User: The target is an HPr family phosphocarrier protein from Candidatus Poseidoniia.

Target sequence: MAVENLVTVTNPVGLHARPVAQIVELARSLEVVITINKGETVGHGHSTLSMLAMGVVTGDEVVVRATGKDAEIAVQEVLAVLTSREPS

Starting nanobody, numbered sequentially along the chain: EVQLVESGGGLVQAGESLRLSCAASGSDISNDAAGWYRQPPGKQREGVAAINGVGTIAYAESVKGRFAISKANAKNTVYLQMNSLRPEDTAVYYCKVRKGNDYYWGQGTQVTVSS

All structures and effects on binding here are computed predictions, not measurements.

Is my colleague right that the G100E variant binds more poorly than the starting design, our template?

Expert: Yes, predicted binding is far weaker. In the template, G100 in the binder's CDR3 loop hydrogen-bonds through its backbone to target S84. With glutamate there, the binder has no reliable placement on the target. A negative side chain may be unwelcome so near target E86, though that is an inference.

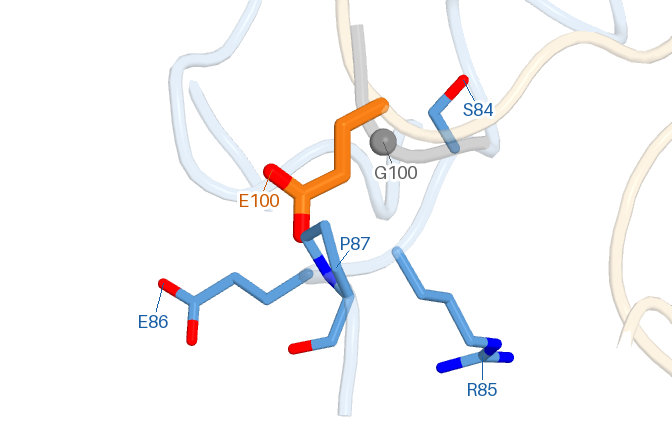
G100E laid onto the template's pose near target S84, R85, E86 and P87, with the old side chain gray, the new one orange and target residues blue. Each close-up shows one of several predicted models, with close polar atoms joined by dashes; a bond that most other predictions lack is treated as absent in the text.

User: How does R98G fare against the template?

Expert: It fares much worse in the prediction. R98, in CDR3, hydrogen-bonds to target Q22 and S84 and rests against A80 and V81. Arginine offers both a polar tip and a long stem for nonpolar contact. Glycine has neither, which may be why no dependable complex emerges.

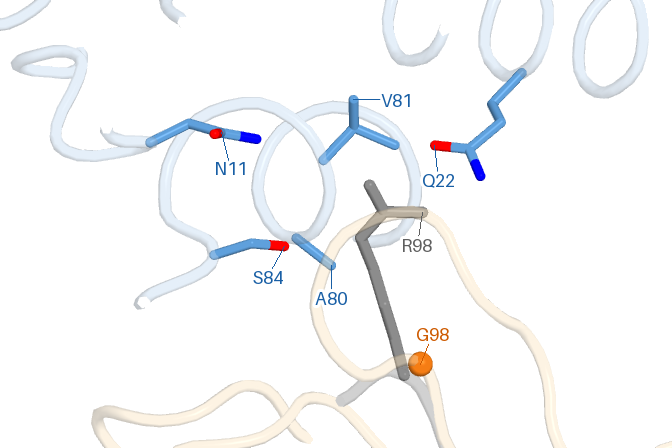
R98G laid onto the template's pose, with target Q22, A80, V81 and S84.

User: How does A33S look for binding?

Expert: Poor: modelled binding deteriorates sharply. A33, in CDR1, only grazes target A80, yet with serine the binder's position becomes uncertain. So faint a contact does not explain so large a loss.

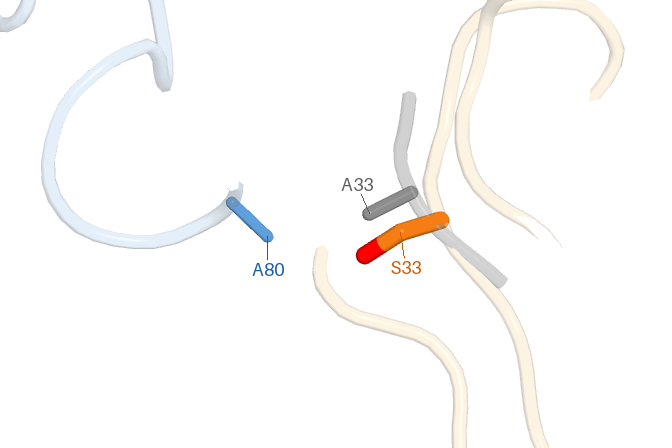
A33S beside target A80.

User: Would Y103L make the binder better?

Expert: Probably not; predicted binding is worse. The ring of Y103, in CDR3, lies against target Q22, whereas leucine makes no consistent contact. The binder's R98 also loses its hydrogen bond to target S84. The flat ring may both cover Q22 and help hold the loop in position.

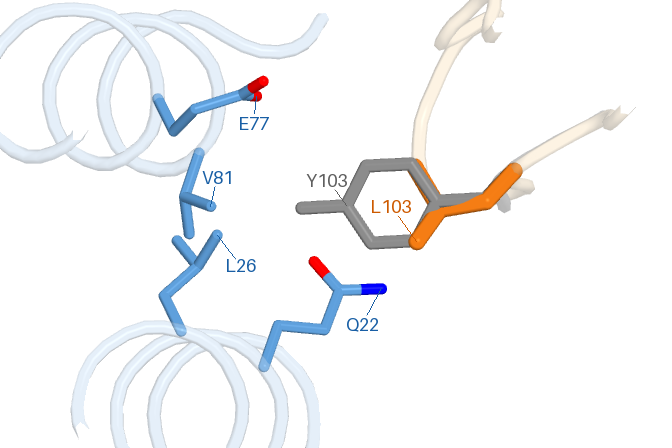
Y103L with target Q22, L26, E77 and V81.

User: What does N52K do to the binder's affinity?

Expert: It lowers the predicted affinity greatly. N52, in CDR2, hydrogen-bonds to Q76 on a target helix, and the lysine variant finds no convincing binding arrangement. A long, charged side chain may be hard to accommodate against this part of the helix.

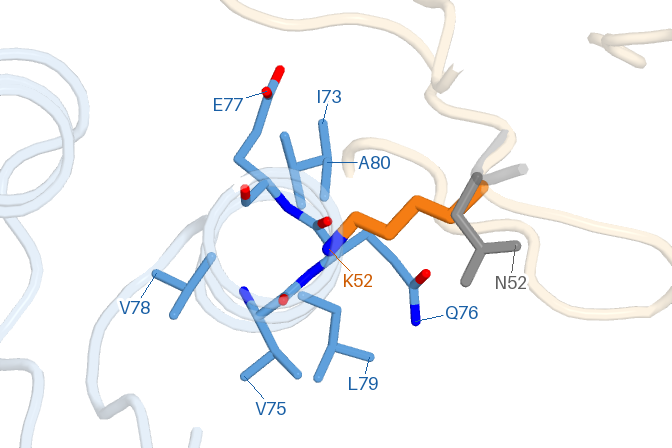
N52K laid onto the template's pose, near target Q76, L79 and A80.

User: My colleague thinks N101S binds more poorly than the template. Is that true?

Expert: Yes, and the computed drop is large. N101, in CDR3, hydrogen-bonds to target N11, while its backbone bonds to target R18 and Q22. With serine, the complex cannot be modelled with confidence. Serine is also polar, but may be too short to reach N11 with those backbone bonds in place.

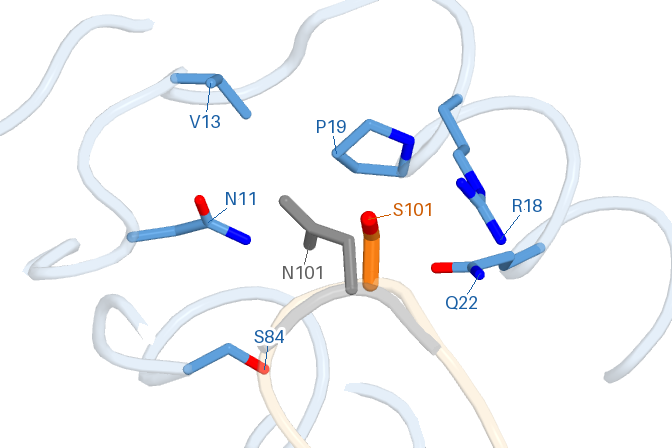
N101S laid onto the template's pose, with target N11, R18 and Q22.

User: Briefly, how does the variant with both R98N and G100A fare?

Expert: Far worse, by prediction. In the template, R98 engages target Q22, A80, V81 and S84, and the backbone of G100 bonds to S84. The variant has no trustworthy placement. Losing arginine's reach is a plausible cause, given R98G, but the effects of the two edits cannot be separated.

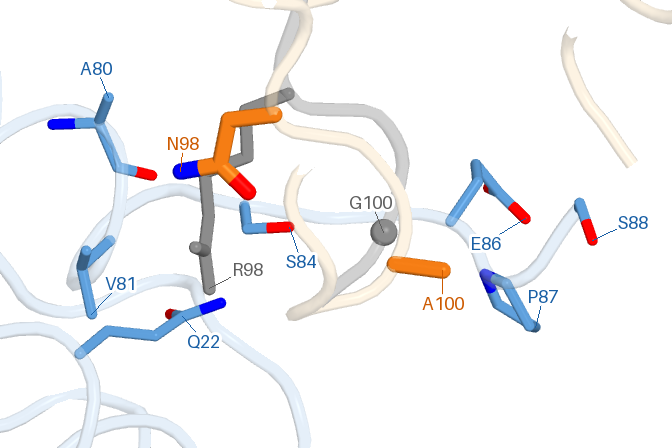
R98N and G100A with target Q22, A80, V81, S84 and E86.

User: How does D102W look?

Expert: Unremarkable, with predicted binding about unchanged. D102, in CDR3, forms a salt bridge with target R18, and tryptophan leans against that arginine instead. Aromatic rings often pair well with arginine, so one favorable contact may be replacing another. With no clear gain, the template keeps D102.

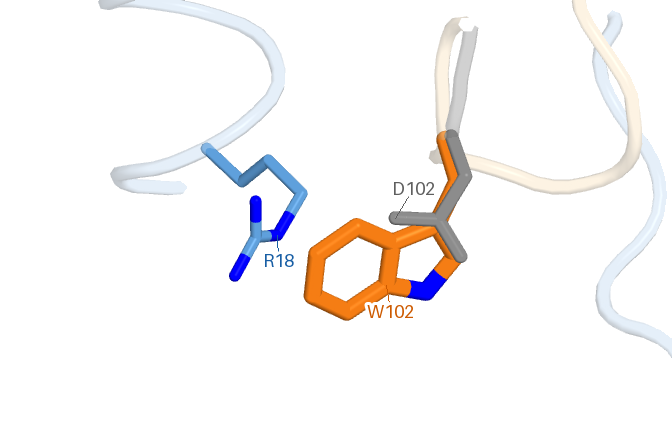
D102W beside target R18.

User: Would G100D improve the binder?

Expert: Probably not; it looks far worse in the prediction. Where glycine's backbone bonds to target S84, aspartate leaves the whole binding arrangement in doubt. Both acidic residues now give the same result, so shortening the side chain does not make it suit this target loop.

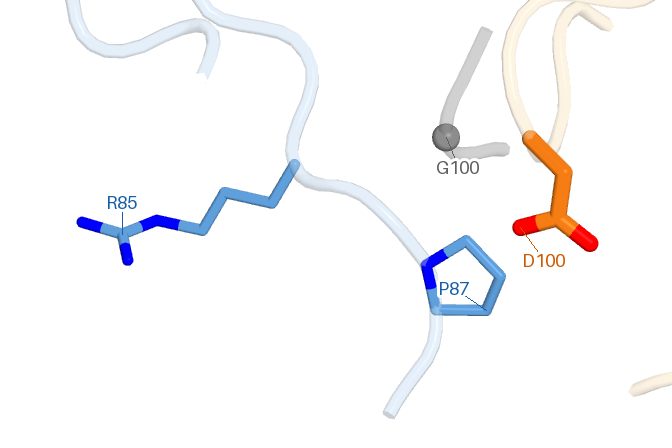
G100D near target R85 and P87.

User: What does N101R do to affinity?

Expert: It cuts the expected affinity sharply. Asparagine bonds to target N11, R18 and Q22 through side chain and backbone, but with arginine no reliable complex forms in the model. Arginine is bulky and brings positive charge near target R18. Since the smaller serine also does badly, the site seems to need asparagine's particular size and bonding geometry.

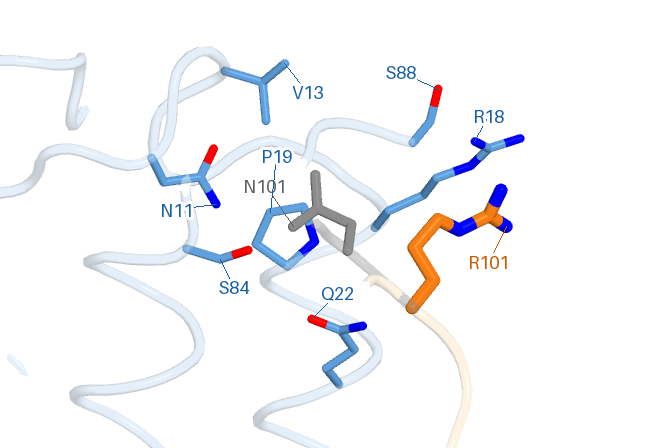
N101R with target N11, R18, Q22 and S84.

User: Is it true, as my colleague thinks, that N52H binds more poorly than the template?

Expert: No, it is predicted to bind more strongly. Position 52 gives up its hydrogen bond to target Q76. Histidine instead sits against target L79 and A80 and hydrogen-bonds to T83, while the backbone of binder framework residue E61 gains a bond to target D70. Unlike lysine, histidine has a compact, usually neutral ring, which probably suits a nonpolar patch with a polar edge. N52H joins the template.

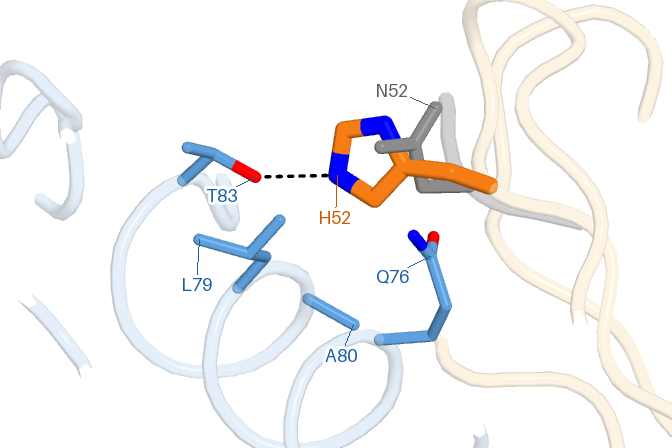
N52H with target Q76, L79, A80 and T83.

User: In short, how does H52T together with T56N fare against the new template?

Expert: It fares worse in the model. Threonine at 52 touches target Q76, without histidine's contacts to L79, A80 and T83. Also in CDR2, T56 rests on target Q76, which asparagine only brushes. Both positions appear to lose contact, so neither edit can take the blame alone. The template keeps H52 and T56.

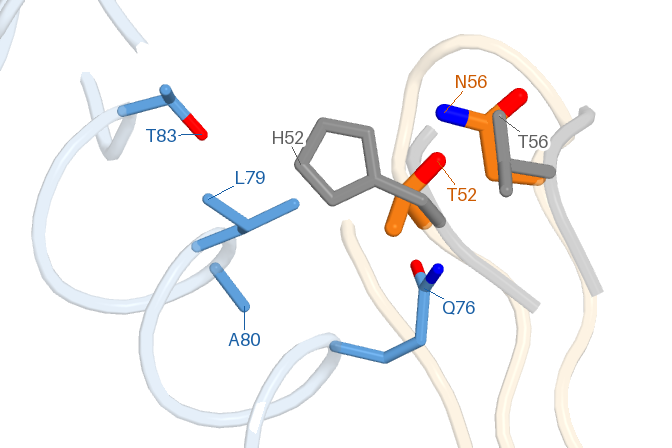
H52T and T56N with target Q76, L79, A80 and T83.

User: How does G100N look for binding?

Expert: Poor, with a large predicted loss. Asparagine lies against target E86, but the backbone bond from position 100 to target S84 disappears. The binder's N101 bonds to S84 instead, suggesting an unfavorable shift of the loop. Asparagine is neutral, so negative charge cannot account for every loss at this position.

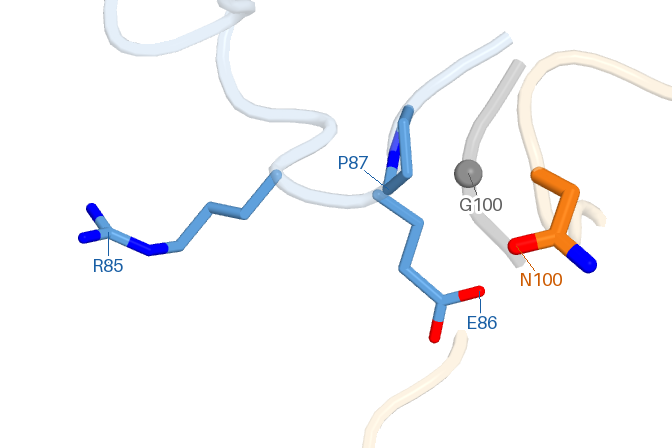
G100N with target R85, E86 and P87.

User: Would G100Y make the binder better?

Expert: Probably, yes: predicted binding improves. Tyrosine retains glycine's backbone bond to target S84 and adds contact with P12, S84, R85, E86 and P87. Aromatic rings pack well against prolines, so the position evidently has room for a side chain that covers this loop surface while preserving the backbone bond. Glutamate, aspartate and asparagine offer no such broad face. G100Y is carried forward.

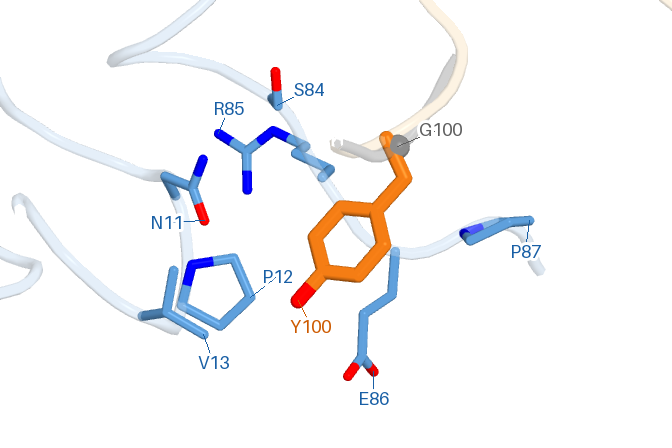
G100Y with target P12, S84, R85, E86 and P87.

User: What does A50V do to affinity?

Expert: It raises the computed affinity. A50, in CDR2, touches only target Q76, while valine reaches I73, Q76 and E77. Its extra methyl groups likely fill space against the helix, meeting the isoleucine and the carbon stems of the polar residues. The template takes on A50V.

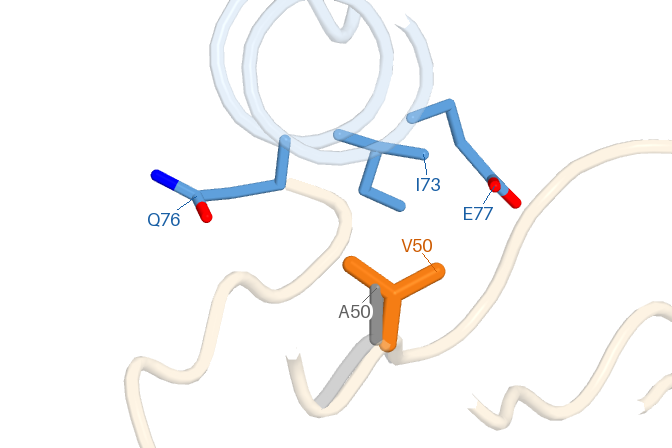
A50V with target I73, Q76 and E77.

User: My colleague expects T56E together with Y59L to bind more poorly than the template. Is that so?

Expert: No, the prediction is for stronger binding. T56 simply rests against target Q76, whereas glutamate hydrogen-bonds to it, as a carboxylate readily does with a glutamine amide. At 59, also in CDR2, tyrosine and leucine alike only skim target E72 and I73. The new bond is a possible explanation, but neither edit appears alone, so the gain belongs to the pair. Both enter the template.

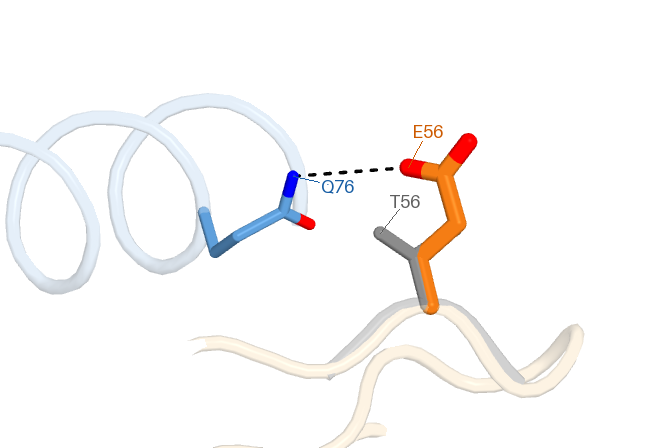
T56E beside target Q76.

User: How does R98M with K99W fare?

Expert: Much worse, according to the prediction. R98 bonds to target Q22 and S84 and lies on A80 and V81, while its CDR3 neighbor K99 hardly meets target P87. With both replaced, the binder has no credible placement. Methionine keeps a long stem but lacks arginine's hydrogen-bond donors, and tryptophan's bulk might disturb the loop. Either could contribute, and neither is kept.

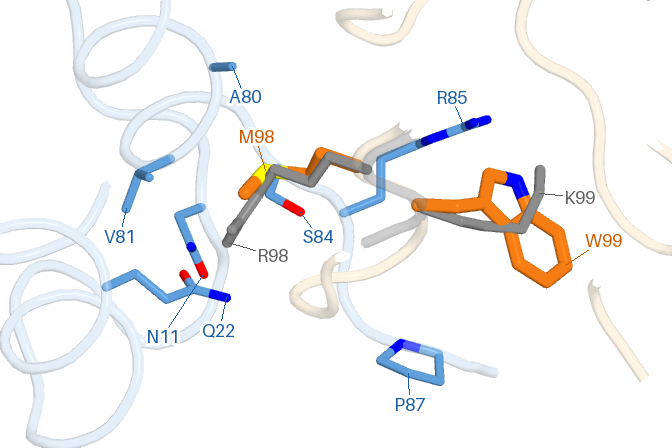
R98M and K99W with target Q22, A80, V81, S84 and P87.

User: Which design is best overall?

Expert: The template carrying A50V, N52H, T56E, Y59L and G100Y. It is predicted to bind far better than the starting design, with a confidently modelled interface.

Its sequence is: EVQLVESGGGLVQAGESLRLSCAASGSDISNDAAGWYRQPPGKQREGVAVIHGVGEIALAESVKGRFAISKANAKNTVYLQMNSLRPEDTAVYYCKVRKYNDYYWGQGTQVTVSS

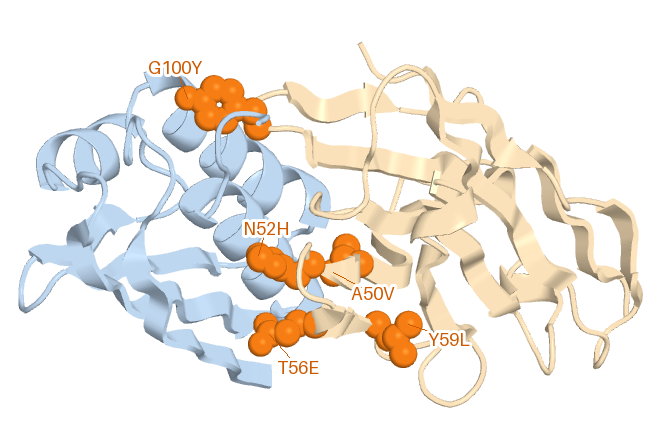
The final complex, with the target pale blue, the binder pale orange and side chains that differ from the start as orange spheres.

User: What does this target want from a binder?

Expert: The predictions favor a CDR3 that keeps its hydrogen bonds. That means arginine at 98, spanning target Q22, A80, V81 and S84, and asparagine at 101, bonding to target N11, R18 and Q22. They favor tyrosine at 100, covering target P12 and the loop from S84 to P87, and at 103, against Q22. Position 102 is more tolerant, meeting target R18 about equally well with aspartate or tryptophan.

Along the target helix from E72 to T83, they favor close packing with well-placed polar groups: a small branched valine at 50, a histidine ring at 52, and glutamate at 56 paired with leucine at 59. The binder's A58 also lies against this helix, Y37 hydrogen-bonds to target E77, and K64 and K96 form salt bridges with target E72 and E77 respectively. No variant tests those residues, or binder E61, which bonds to target D70 but sits near the like charge of E72.

The predictions argue against replacing R98 or N101, and against glutamate, aspartate or asparagine at 100. They also disfavor leucine at 103, lysine at 52, threonine at 52 combined with asparagine at 56, and serine at 33, where even a small change brings a large predicted loss.